Substitutions in a minibinder against a DUF2218 protein

A helical histidine sits at the heart of this site on a DUF2218 domain-containing protein from Pseudomonadales, amid phenylalanines, basic residues and other histidines. The binder is a helical miniprotein of 89 residues.

Target sequence: MLKAIANVETASPSINMKKLLRHFSHKIEVQFDDHIGSASFPFGDAYLEAGESVLAIHVKADDEESMTRLQAVIADHLVRFASKETLTIQWESVTP

Starting binder sequence: SPAILAIELRADRILEERSFRGVEMLYRFARRVYRRVRREGRGERGEKELELLREILRKLREILRARDYRVMDRALSEVPDRAFDFLYQ

All structures and outcomes described here are computed, and none has been measured in an experiment.

That histidine is target His77, which the starting binder approaches with Leu5 and Glu8 from helix 1 and Tyr88 from helix 4. Substitutions are always in the binder. Each mutant is made from, and compared with, the template, meaning the best design so far.

1. What happens when Ala6Asp, Glu8Phe and Asp12Glu in helix 1 are combined with Tyr88Leu in helix 4? Prediction: Modelled affinity decreases sharply, and the mutant has no reliable binding pose. In the template, Glu8 hydrogen-bonds to target His23 and His77, Asp12 bonds to His23, and Ala6 grazes Arg80. Tyr88 lies against target Arg69, Ala72, Val73 and His77 and hydrogen-bonds to Asp76. Phenylalanine and leucine cannot make side-chain hydrogen bonds, which may explain the loss, though no single substitution can be blamed.

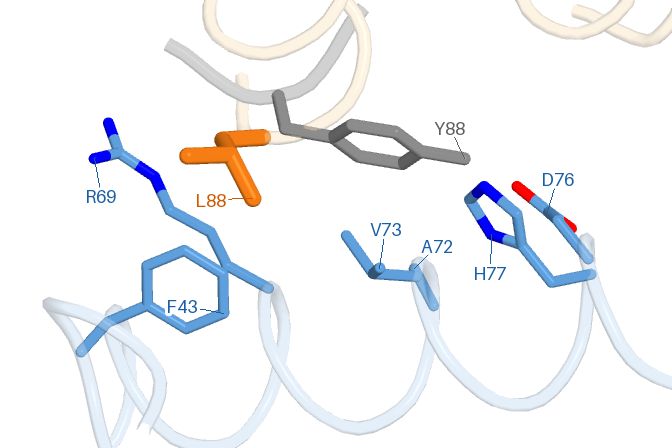
Tyr88Leu near target Arg69, Val73, Asp76 and His77, with the old side chain gray, the new one orange and target residues blue. Throughout, dashed lines are the polar contacts of just the one model drawn; the text counts only contacts that most of the models share.

2. How does the binder fare with Phe84Asp and Tyr88Trp, both in helix 4? Prediction: The pair is expected to hurt badly, leaving the binder's placement uncertain. Phe84 normally rests among target Phe24, Lys27, Phe43 and Val73. Aspartate would bring a charge into this largely nonpolar patch, while tryptophan is bulkier than Tyr88 and lacks its hydroxyl. Either could be responsible.

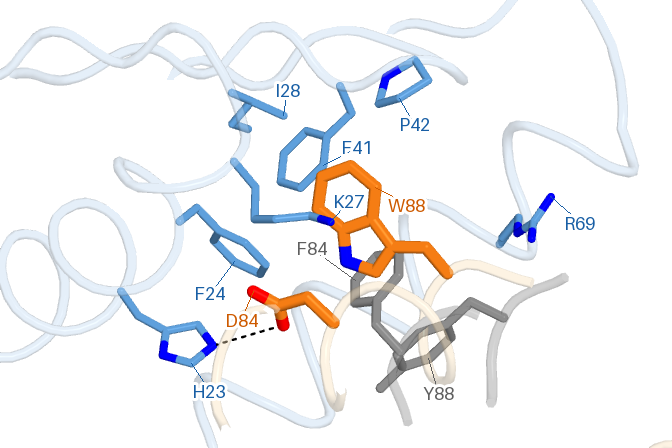
Phe84Asp and Tyr88Trp, with target residues including Phe24, Lys27, Phe41 and Arg69.

3. What follows from Leu5Gln in helix 1 together with Asp81Leu in helix 4? Prediction: Computed affinity falls steeply, and no convincing complex forms. Leu5 sits against target Asp76, His77 and Arg80 in the template, and Asp81 forms a salt bridge with target Lys27. The mutant makes a packing residue polar and a charged one greasy, so both positions plausibly match their surroundings less well.

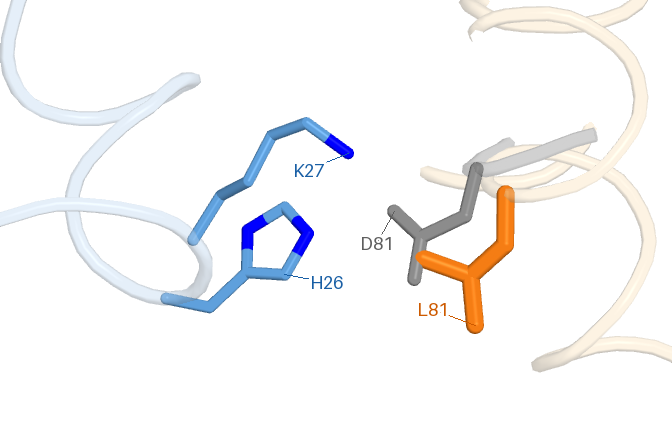
Asp81Leu laid onto the template's pose beside target His26 and Lys27.

4. Do Leu9Met in helix 1 and Asp81Pro in helix 4 help or hurt? Prediction: They are expected to hurt a great deal, and the new contacts cannot be assigned. Leu9 nestles against target His23, Arg80 and Phe81, where a longer, more flexible methionine may fit poorly. Proline removes the charge that pairs with target Lys27 and could also distort helix 4.

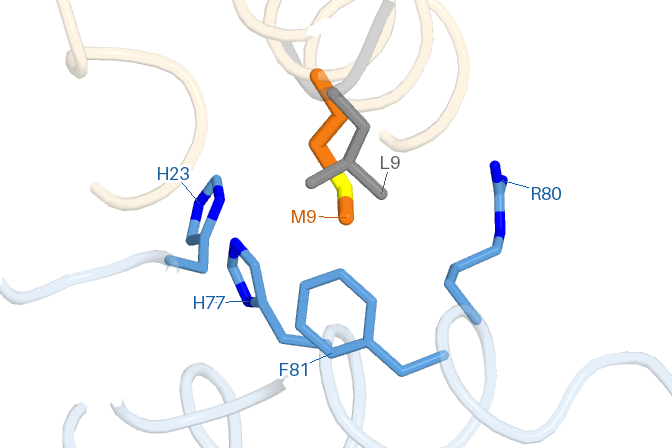
Leu9Met superimposed on the template's pose among target His23, His77, Arg80 and Phe81.

5. What does Glu16Asp in helix 1 do by itself? Prediction: Modelled affinity is essentially unchanged, so the starting design remains the template. Glu16 has no consistent partner here, and the shorter aspartate only brushes target Arg22. Keeping the same charge at the rim of the interface seems to make little difference in this background.

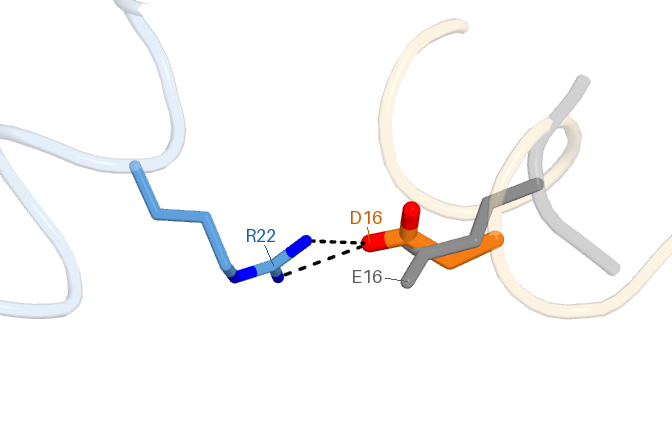
Glu16Asp beside target Arg22.

6. What is the effect of Ala6Val in helix 1 with Phe84Tyr in helix 4? Prediction: There is a large decrease in predicted affinity, with no dependable pose. Tyrosine adds only a hydroxyl, but burying one near target Phe24, Phe43 and Val73 could be costly. Ala6 merely skims target Arg80, yet valine is less favorable in a helix and may share the blame.

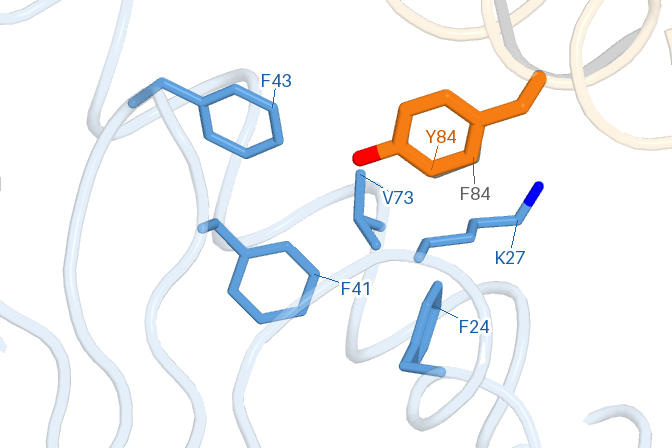
Phe84Tyr among target Phe24, Lys27, Phe41, Phe43 and Val73.

7. How does Leu9Ile alone, in helix 1, compare with the template? Prediction: Computed affinity increases, and this mutant becomes the template. Ile9 keeps leucine's contacts with target Arg80 and Phe81 but leans on His77 in place of His23. Branching closer to the backbone appears to suit this spot, even though the backbone hydrogen bond from binder Pro2 to target Arg80 is lost.

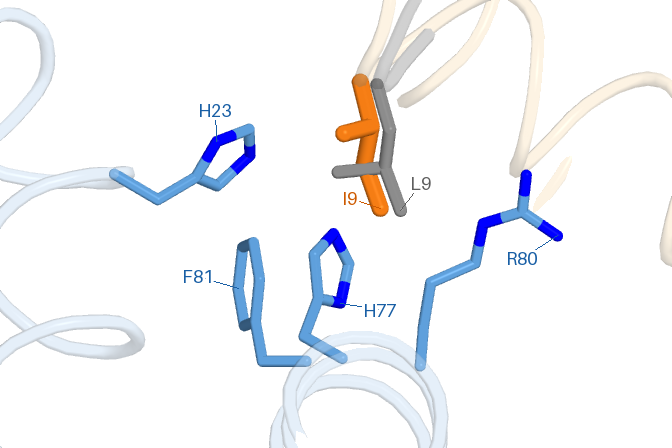
Leu9Ile with target His23, His77, Arg80 and Phe81.

8. What comes of Pro2Glu and Glu8Tyr, both in helix 1? Prediction: Expected affinity drops heavily, and the binder cannot be placed with confidence. Pro2 has no stable contact in this template, whereas Glu8 hydrogen-bonds to target His23 and His77 and forms a salt bridge with Lys27. A large neutral ring probably cannot reproduce that network, although Pro2Glu may also contribute.

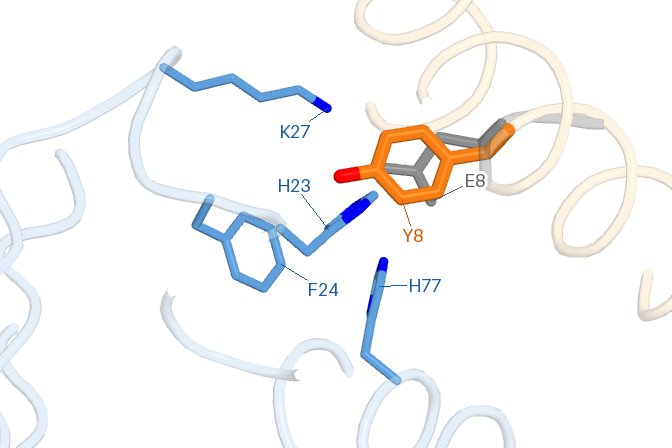
Glu8Tyr laid onto the template's pose near target His23, Phe24, Lys27 and His77.

9. Where do Leu5Ala and Ile9Thr, a turn apart in helix 1, leave the design? Prediction: It falls far below the template in modelled affinity and lacks a credible pose. Leu5 covers target Asp76 and His77, and Ile9 covers His77, Arg80 and Phe81. Alanine is much shorter than leucine, and threonine keeps isoleucine's branching but is smaller and polar. Together they probably strip away useful nonpolar surface.

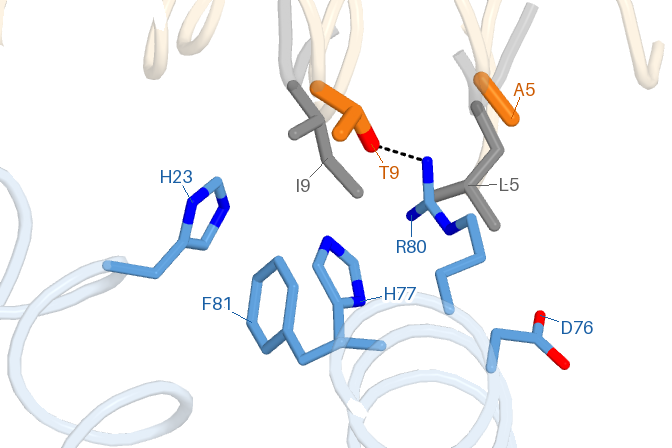
Leu5Ala and Ile9Thr facing target His23, Asp76, His77, Arg80 and Phe81.

10. What if Asp12Ser accompanies Glu16Asp in helix 1? Prediction: The combination is expected to help, and both substitutions enter the template. Beforehand, Asp12 touches target His23 and hydrogen-bonds to His26, while Glu16 now pairs with Arg22. Afterward, Ser12 only grazes His23, and Asp16 lies against His26 and takes over the hydrogen bond. Binder Ile9 also gains contact with target His23, and Asp81 recovers its salt bridge to Lys27. Since Glu16Asp alone is neutral in an earlier background, the gain may come from the serine or from the pairing.

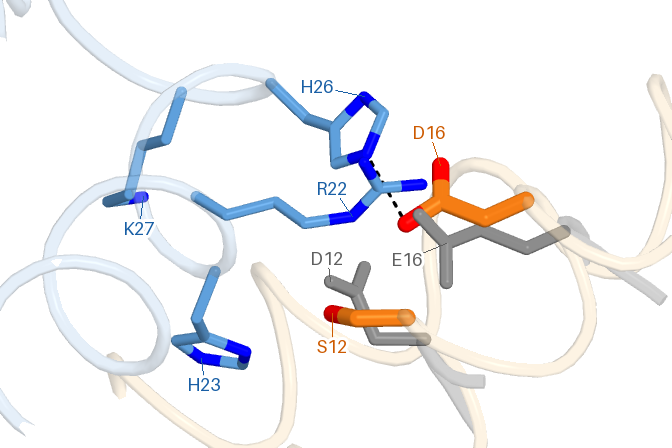
Asp12Ser and Glu16Asp with target Arg22, His23, His26 and Lys27.

11. How do Glu17Ser in helix 1, Phe20Trp and Arg38Glu in helix 2, and Asp81Ser in helix 4 act together? Prediction: Computed affinity decreases greatly, and the complex is poorly defined. Of the replaced residues, only Asp81 consistently reaches the target, through its salt bridge to Lys27. Losing that charge is one possible cause, but the other substitutions could disturb the binder's own fold.

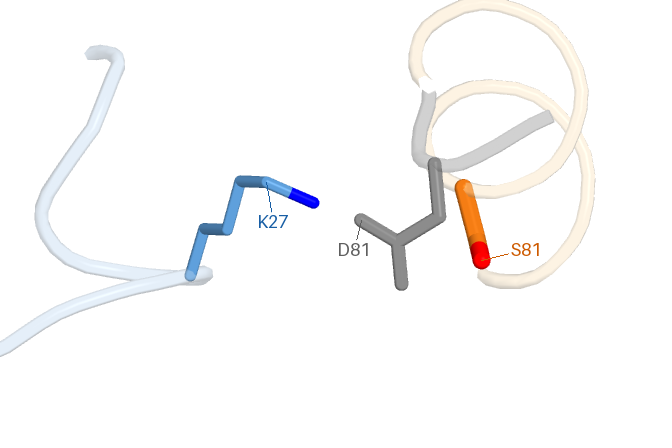
Asp81Ser superimposed on the template's pose beside target Lys27.

12. What about Asp73Glu with Asp81Ser, both in helix 4? Prediction: This is also expected to hurt severely, with no trustworthy pose. Binder Asp73 makes no lasting target contact, and glutamate preserves its charge. Suspicion therefore falls on the lost salt bridge to target Lys27, though Asp81Ser is not tested alone.

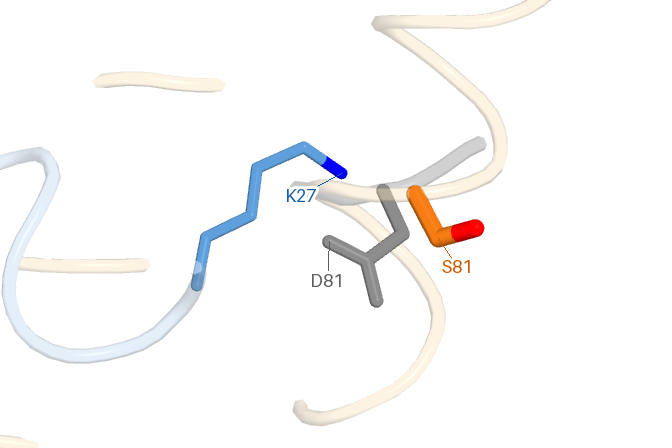
Asp81Ser and target Lys27, with this mutant laid onto the template's pose.

13. What results from Arg36Glu in helix 2, Ala66Glu in helix 3, and Pro80Ile and Asp81Ser in helix 4? Prediction: Modelled affinity increases, and all four are carried into the template. Ile80 rests on target His26, where proline has no regular contact, and Ser81 hydrogen-bonds to Lys27 in place of the salt bridge. Binder positions 36 and 66 remain off the interface. Elsewhere, Pro2 and Leu5 regain target Arg80 and Glu8 settles against His23, while packing is lost between Ile9 and His23, Asp16 and His26, and Phe84 and Phe24. Serine is thus tolerated at position 81 in this company, perhaps because replacing the neighboring proline adds packing or steadies the helix, but the credit cannot be divided.

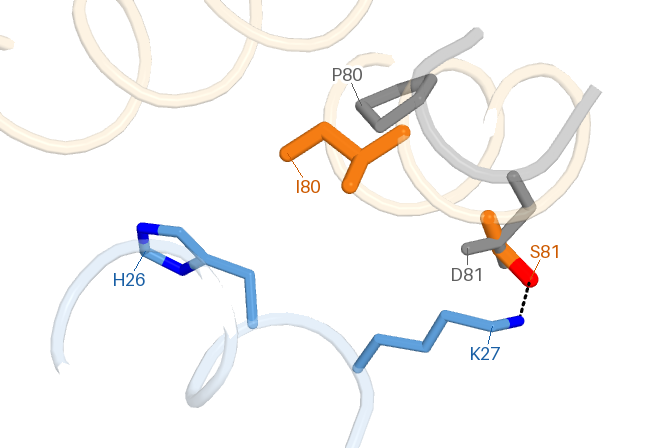
Pro80Ile and Asp81Ser beside target His26 and Lys27.

14. How does the design respond to Ile80Ala and Ser81Thr at the same helix 4 positions? Prediction: Expected affinity decreases, so the template stands. Alanine no longer holds target His26, and threonine makes only glancing contact with Lys27. Binder Glu8 loses its packing against target His23 and His77, and Ser12 loses a hydrogen bond it makes to His23 in the template. Renewed packing of Ile9 against His23 and Asp16 against His26 apparently does not compensate.

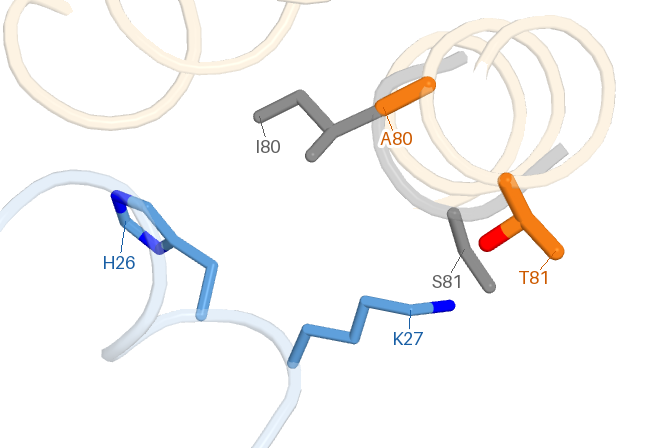
Ile80Ala and Ser81Thr beside target His26 and Lys27.

15. What do Ala6Leu, Glu8Leu and Ile9Met in helix 1 do alongside Asp85Val in helix 4? Prediction: Computed affinity plunges, and no clear binding arrangement emerges. Nonpolar side chains cannot keep Glu8's hydrogen bonds to target His23 and His77, or Asp85's salt bridge to Lys27. Those losses are plausible causes, though methionine also replaces a well-seated Ile9, and Leu6 adds bulk near target Arg80.

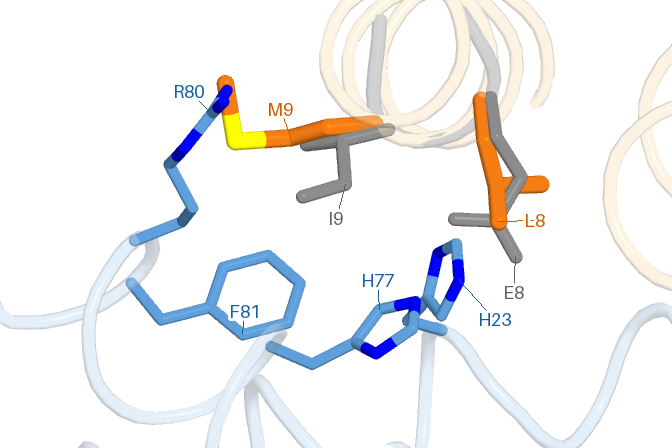
Glu8Leu and Ile9Met laid onto the template's pose with target His23, His77, Arg80 and Phe81.

16. What is the outcome of Ile14Val in helix 1 with Ser77Lys in helix 4? Prediction: The pair is expected to help, and both are kept. Neither side chain at position 14 steadily engages the target. Binder Lys77 just reaches target His26, while Ser12 loses a hydrogen bond to that histidine. These contacts do not explain the gain.

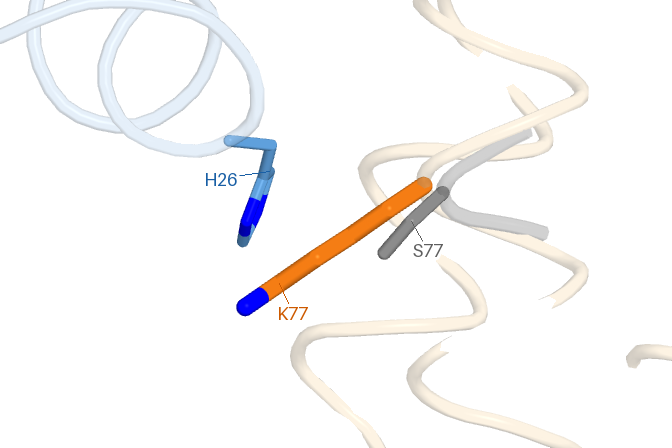
Binder Ser77Lys near target His26.

Mutant 16 is the best design overall, with a confidently modelled interface and a predicted affinity far above that of the start. It carries Leu9Ile, Asp12Ser, Ile14Val, Glu16Asp, Arg36Glu, Ala66Glu, Ser77Lys, Pro80Ile and Asp81Ser.

Final binder sequence: SPAILAIEIRASRVLDERSFRGVEMLYRFARRVYREVRREGRGERGEKELELLREILRKLREILRERDYRVMDRALKEVISRAFDFLYQ

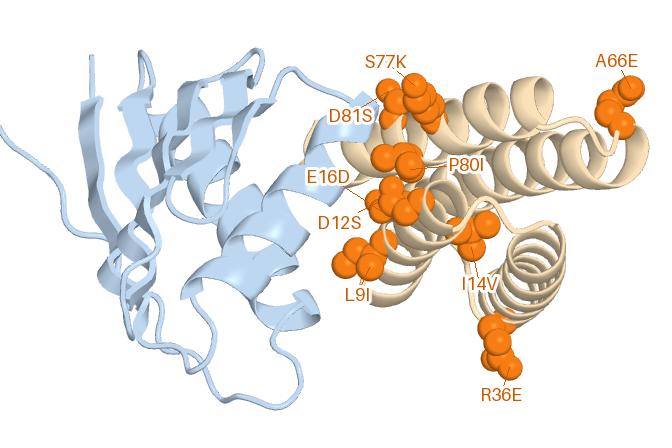
The final complex, with the target pale blue, the binder pale orange and side chains that differ from the start shown as orange spheres.

Against this target, the predictions favor an interface carried by binder helices 1 and 4. On helix 1, they favor nonpolar Leu5 and Ile9 over the patch formed by target His77, Arg80 and Phe81, with isoleucine over leucine at position 9 the only gain traced to a single substitution. Polar side chains suit the histidines: Glu8 between target His23 and His77, a small Ser12 at His23, and Asp16 at His26.

On helix 4, the predictions favor aromatic rings, with Phe84 against target Phe41, Phe43 and Val73, and Tyr88 lying along the helix from Arg69 to His77 and bonding to Asp76. Target His26 takes nonpolar packing from binder Ile80 and, from helix 1, Leu15. Target Lys27 is met by the polar Ser81 and acidic Asp85.

The changes to avoid are inferred from mutants with several substitutions, so each is tentative. The predictions disfavor aromatic or greasy residues at binder position 8, small or polar ones at 5 and 9, methionine at 9, and the replacements tried for Phe84 and Tyr88. They also caution against removing an acidic partner of target Lys27 without other support: giving up Asp81 is favorable only with serine, in a mutant that also introduces Ile80.